# Fitting a minibinder to the strands and loops of ThiS

This site on ThiS, a thiamine biosynthesis protein from Gammaproteobacteria, posed a problem of mixed chemistry. Nonpolar side chains, which favor burial, lay among charged groups and exposed backbone, which need water or a polar partner.

Target sequence: MNTKAAITTYFINGQAITIVSLTPNISIALLHYLTPEQQKQSFAVALNGDFVGKADYQKTIINQGDSIDILFPIQGG

Starting minibinder, 84 residues: SNSRLENFLANLQPKSKDVEAVIVKDKGGRILAILERDPKTGKYPILILRPNEIKEGSKVTATYYYVDGTKRDVEKTVELRPPQ

Computed backbone of the complex, before any changes:
Amino acid sequence: MNTKAAITTYFINGQAITIVSLTPNISIALLHYLTPEQQKQSFAVALNGDFVGKADYQKTIINQGDSIDILFPIQGG
Amino acid sequence: SNSRLENFLANLQPKSKDVEAVIVKDKGGRILAILERDPKTGKYPILILRPNEIKEGSKVTATYYYVDGTKRDVEKTVELRPPQ
Repeated sequence: MNTKAAITTYFINGQAITIVSLTPNISIALLHYLTPEQQKQSFAVALNGDFVGKADYQKTIINQGDSIDILFPIQGG
Repeated sequence: SNSRLENFLANLQPKSKDVEAVIVKDKGGRILAILERDPKTGKYPILILRPNEIKEGSKVTATYYYVDGTKRDVEKTVELRPPQ
């Protein structure tokens, strides 16, 4: 048995995100992926094609291979 | 800048406020846009991920997500032509 760092890969807008030893939720993923400017914009989130409401971000766990879509307004805010 | 696209997506606006969001997907299941209720205004601003992939005449599925946890799918054909 080998002790290896746990590696989780998930996707945001098609971009692979790799983390070590953490099980992220949607809140954590947004904090790390979005720029400060993007965090101030209106945006919507889907996980594996299903809507995730803002009240559910912290309780929504991201698993290996999950695909997240983040959508912004057509006109910049 | 994409006023015809916005007009098409605006036609998907929910008619009642018991819908939290509408997700628009292409035939392959890729998300093209989301219309999400703004709880402060009750309106559904349009949020687009793939504007260049929403083409005239293509089929899309709009999934309406209700506050009670149910959802409903509606198939639509994209219409981006100017009004006749």

All structures and changes in binding described here were computed, not measured. Each variant was built on the best design so far, called the template, and compared with it.

## The strands facing target Ala44 and Phe51

I23W replaced an isoleucine in the binder's first strand that rested against target Asp50 and Phe51. The thing to know about I23W is that it greatly weakened the predicted interaction. No reliable bound arrangement emerged, perhaps because the indole was too large for the space.

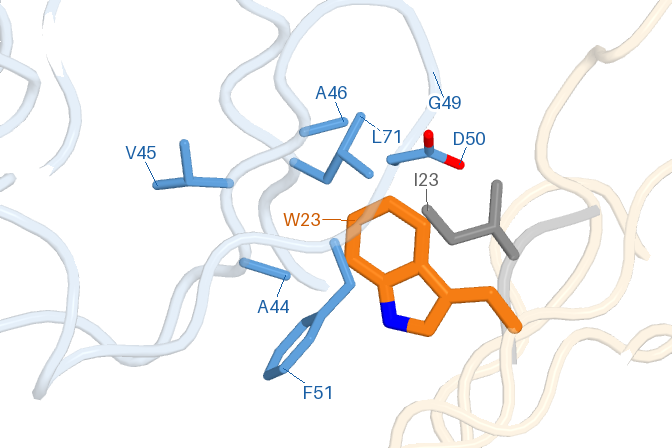
I23W is shown near target Asp50 and Phe51, with the old side chain gray, the new one orange and target residues blue. The close-ups each come from a single predicted structure, whose polar contacts are dashed; the discussion ignores those that don't recur across predictions.

I34T+L49Q changed binder Ile34, which touched target Ala44 and Leu71 from the second strand, and binder Leu49, which met target Asp69 and Leu71 from a loop. With this pair, predicted binding came out weaker than for the template. Both new residues kept only target Leu71, and packing loosened elsewhere. Reduced nonpolar surface was a plausible cause, though neither substitution was tested alone.

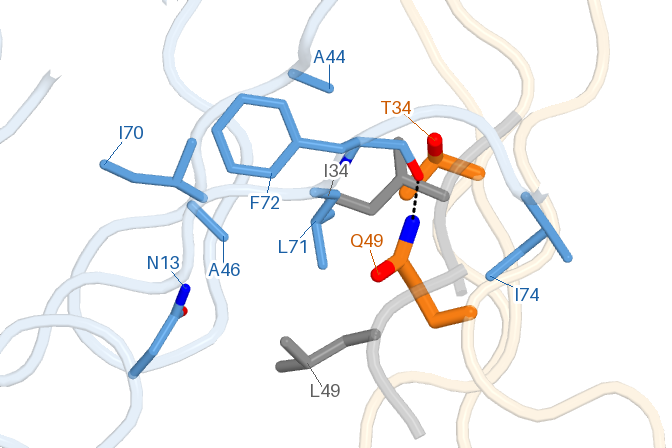
I34T+L49Q is shown with target Ala44, Ala46 and Leu71.

E20R+E36R reversed two binder charges. Glu20, in the first strand, grazed target Phe51, while Glu36, in the second, touched target Ala44 and Phe51 and formed a salt bridge with target Lys54. Once both were changed, the binder was predicted to grip more loosely than the template. Binder Arg20 lay against target Phe51 and paired with Asp56, while binder Arg36 hydrogen-bonded to target Ser42 and the Phe43 backbone. These gains apparently did not repay the lost salt bridge.

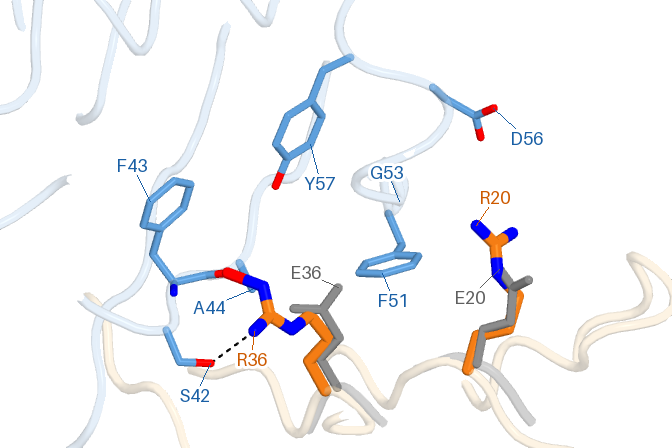
E20R+E36R is shown with target Ser42, Phe43, Phe51 and Asp56.

I23H+I48M altered binder Ile23, beside target Asp50 and Phe51, and binder Ile48, which touched target Ile74 from the third strand. Taken as a whole, this variant was expected to bind far less tightly than the template. It could not be placed with confidence. As with tryptophan, a ring at binder position 23 may have fitted poorly, although the methionine could have contributed.

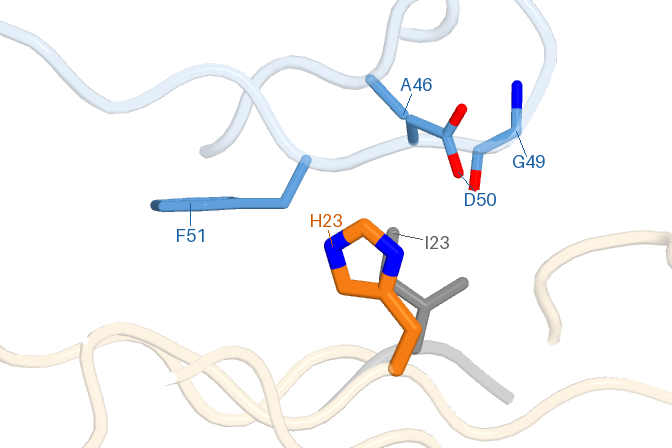
I23H is shown with target Gly49, Asp50 and Phe51.

## From target Asp50 across to Ile74

K71H replaced a lysine in the binder's fifth strand that formed a salt bridge with target Asp50. Predicted binding, given K71H, dropped. The bound arrangement was uncertain, but histidine, being shorter and mostly uncharged, would probably pair poorly with that aspartate.

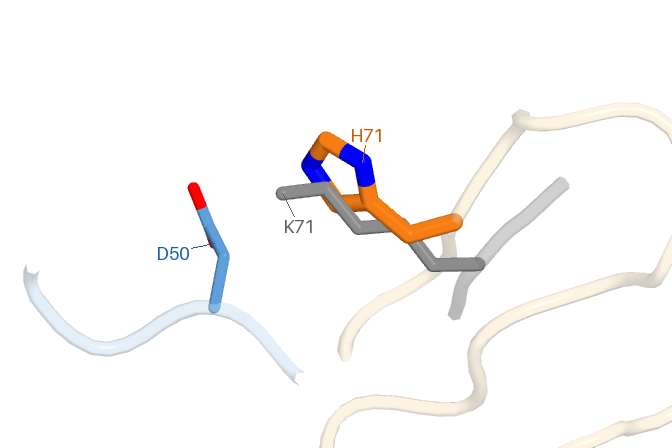
K71H is shown with target Asp50.

L47V shortened a leucine in the binder's third strand that nestled among target Phe43, Ala44, Leu71, Phe72 and Pro73. The point to remember about L47V is that it weakened the modelled interaction. Valine reached only target Pro73, and binder Ile23 and Ile48 lost touch with target Asp50 and Ile74, respectively. Branching close to the backbone, valine probably lacked the necessary reach.

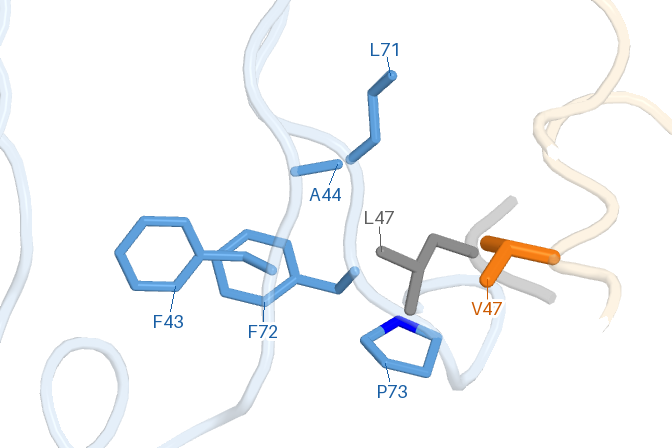
L47V is shown with target Phe43, Ala44, Leu71, Phe72 and Pro73.

E6R+I34H changed Glu6, which touched target Ile74 from the binder's first helix, and binder Ile34, which lay on target Ala44 and Leu71. With these substitutions, computed binding came out much weaker than for the template. No dependable complex was obtained. A polar ring may have suited the nonpolar patch badly, but the arginine's share was unknown.

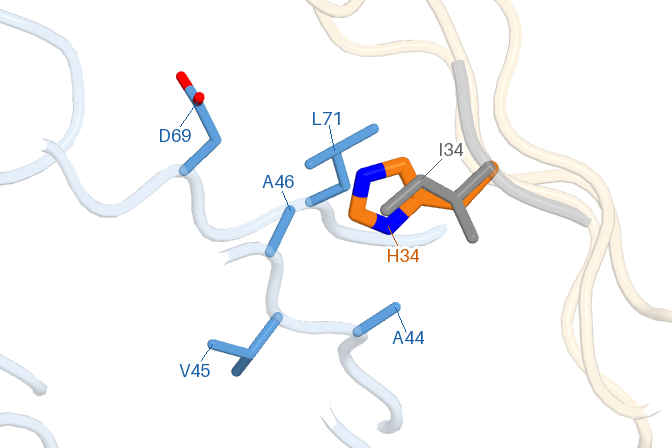
I34H is shown near target Ala44 and Leu71, with the variant laid onto the earlier design's pose.

E6A+L49V trimmed binder Glu6, next to target Ile74, and binder Leu49, next to target Asp69 and Leu71. Once both were shortened, the modelled grip was looser than the template's. Binder Ala6 made no lasting contact, and Val49 kept only target Leu71. The same contacts elsewhere disappeared as with I34T+L49Q, suggesting that a longer nonpolar stretch at binder position 49 helped seat the interface.

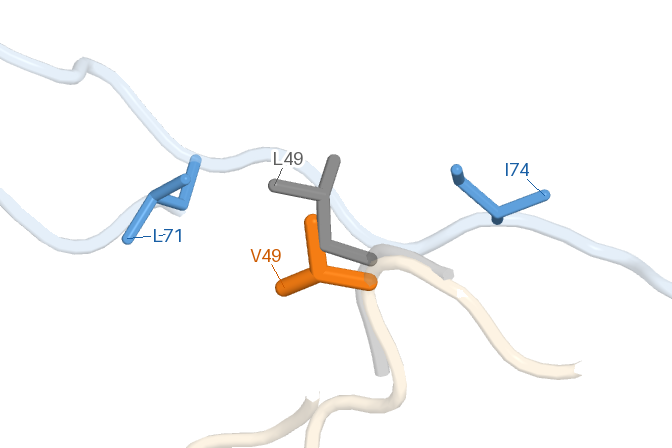
L49V is shown near target Leu71 and Ile74, with the old binder laid onto the new pose.

## Around target Lys54

E36L removed the binder glutamate that touched target Ala44 and Phe51 and paired with Lys54. Taken alone, E36L was expected to bind less tightly than the template. Leucine lay against target Phe43, Ala44 and Phe51, but the salt bridge vanished, and binder Ile23, Ile31 and Leu47 lost some packing. The charge pair seemed worth more here than added nonpolar surface.

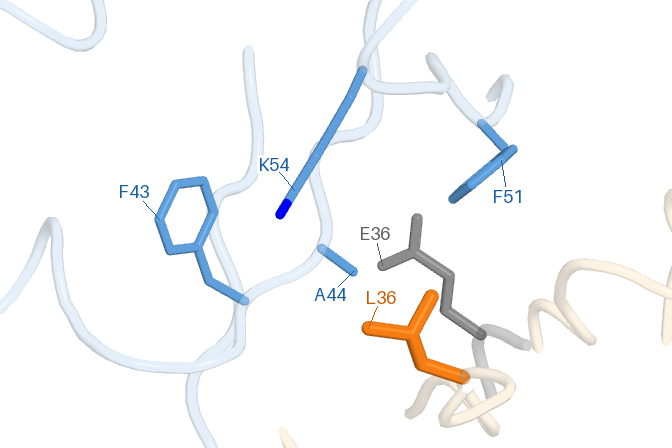
E36L is shown with target Phe43, Ala44, Phe51 and Lys54.

I31L+E36V replaced that same partner of target Lys54, together with binder Ile31, a loop residue touching target Gly49, Asp69 and Leu71. Computed binding, given this pair, fell sharply. There was no trustworthy arrangement to inspect. Losing the acid probably hurt again, and altered branching at binder position 31 may have added to the cost.

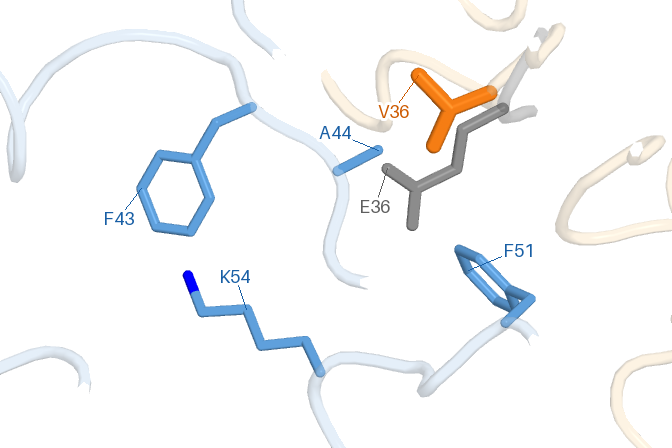
E36V is shown with target Ala44, Phe51 and Lys54.

## Along the target strand bearing Leu71 and Phe72

E6Y+I48F put aromatic rings in place of binder Glu6 and Ile48, both of which touched target Ile74. The thing to know about this pair is that it greatly strengthened the predicted interaction, and it became the template. Binder Phe48 still lay against target Ile74, and its backbone now hydrogen-bonded to that of target Phe72, whereas binder Tyr6 only brushed Ile74. Binder Leu47 gained target Ser42, while binder Glu36 lost target Ala44. The phenyl ring may have settled the two strands into alignment, but neither substitution could be credited alone.

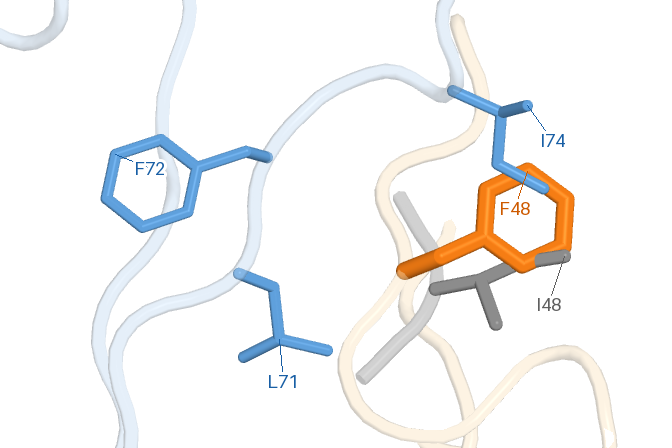
I48F is shown with target Leu71, Phe72 and Ile74.

L49K put a charge on the binder loop where leucine touched target Asp69 and Leu71. With L49K, predicted binding came out about equal to the template's, and leucine stayed. Lysine kept those contacts, formed a salt bridge with target Asp69 and hydrogen-bonded to target Asn13. Its hydrocarbon stem probably stood in for leucine, while the cost of shedding water may have cancelled the polar gains.

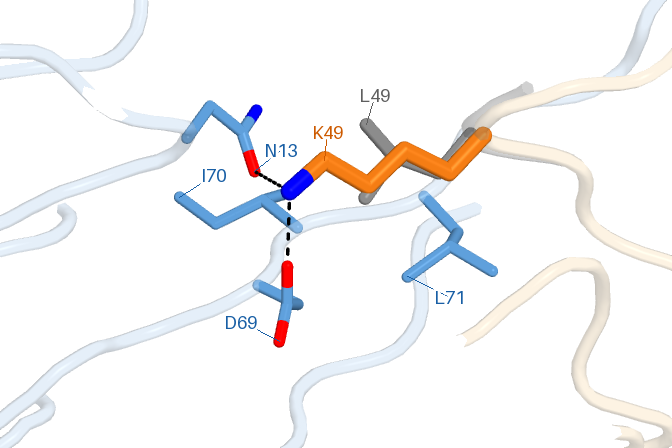
L49K is shown with target Asn13, Asp69 and Leu71.

E36W+F48E replaced binder Glu36, which met target Phe51 and Lys54, and binder Phe48, which engaged target Ile74 and the Phe72 backbone. Once both substitutions were made, the binder was predicted to grip far more loosely than the template. Binder Trp36 spread over target Ser42, Phe43, Ala44 and Phe51, but the salt bridge was gone. Binder Glu48 lost the backbone hydrogen bond and scarcely reached target Ile74, and binder Ile31 came away from its partners. The damage probably had more than one source.

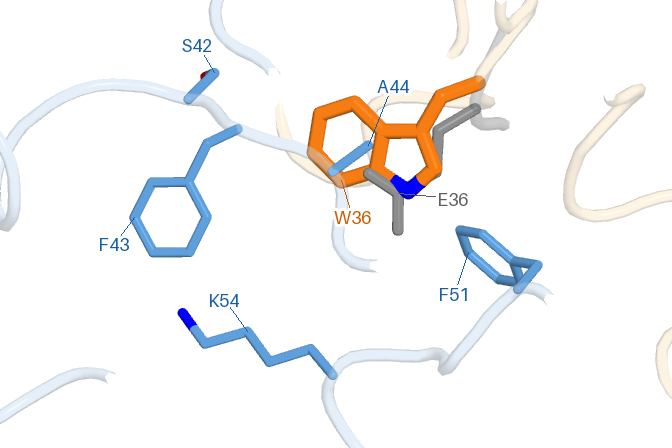
E36W is shown with target Ser42, Phe43, Ala44, Phe51 and Lys54.

N2L+L47N changed binder Asn2, a loop residue skimming target Ile74, and binder Leu47, which touched target Ser42 to Ala44 and Leu71 to Pro73. Taken as a whole, the variant was expected to bind about as tightly as the template, and it was not kept. Binder Leu2 settled against target Ile74, while binder Asn47 retained target Ala44, Leu71 and Phe72. Asparagine branches where leucine does, so it may have preserved reach that valine lacked, or the new leucine may have offset a loss.

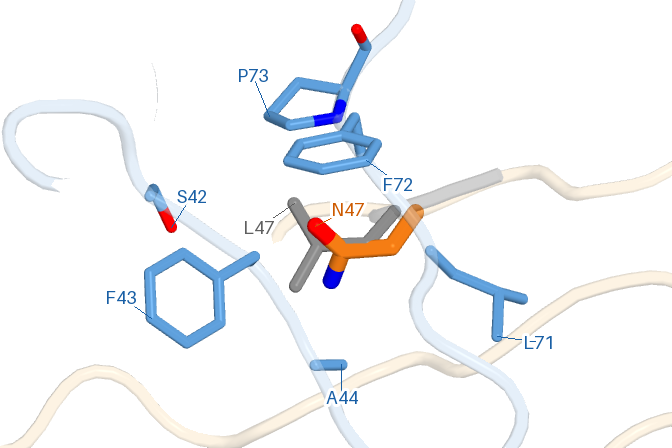
L47N is shown with target Ala44, Leu71, Phe72 and Pro73.

I34M replaced the binder isoleucine that, in this template, touched target Ala44, Phe51 and Leu71. Predicted binding, given I34M, rose, and this variant became the template. Methionine touched the same residues, so the contacts did not explain the gain. Its flexible, unbranched chain may have fitted the patch more snugly.

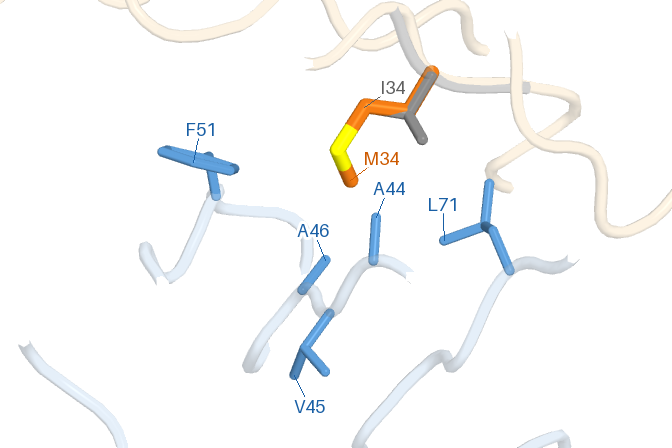
I34M is shown with target Ala44, Phe51 and Leu71.

F48W enlarged the binder residue that lay on target Ile74 and hydrogen-bonded to the target's Phe72 backbone. The point about F48W is that it left the modelled interaction about the same, so phenylalanine stayed. Tryptophan kept the backbone bond but exchanged target Ile74 for Pro73 and Gln75, while binder Leu47 lost target Ser42. The larger ring seemed to relocate the packing without improving it.

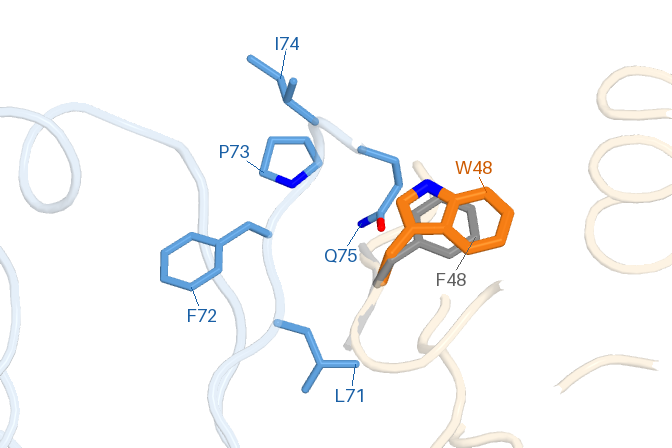
F48W is shown with target Phe72, Pro73, Ile74 and Gln75.

## The whole interface

The best design carried E6Y+I34M+I48F. It was predicted to bind far better than the starting minibinder, and its interface was modelled with confidence.

Final sequence: SNSRLYNFLANLQPKSKDVEAVIVKDKGGRILAMLERDPKTGKYPILFLRPNEIKEGSKVTATYYYVDGTKRDVEKTVELRPPQ

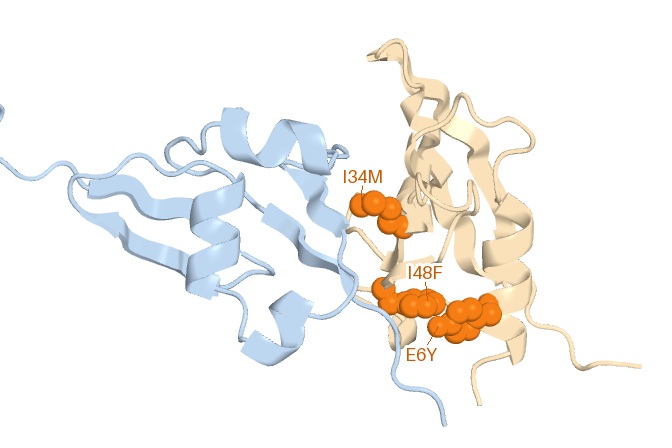
The final complex is shown with the target pale blue, the binder pale orange and the side chains that differ from the start as orange spheres.

The predictions favored a closely fitted nonpolar center on the binder: methionine at 34 over target Ala44, Phe51 and Leu71, isoleucine at 23 against target Phe51, and a side chain with leucine's reach at 47. They also favored an aromatic residue at binder position 48, its backbone bonded to target Phe72, though this was only seen alongside binder Tyr6. Near target Asp69 and Leu71, binder Ile31 was retained, and leucine or lysine served about equally at 49.

Around that center, the favored designs matched charges, pairing binder Glu36 with target Lys54 and binder Lys71 with target Asp50. Binder Lys25 and Tyr65 hydrogen-bonded to the target's Gly49 backbone but were never varied. The predictions argued against rings at binder position 23, valine at 47 and giving up either salt bridge, even for extra contacts. Less certainly, because the evidence came from paired substitutions, they disfavored polar residues at 34, an acid at 48, and valine or glutamine at 49.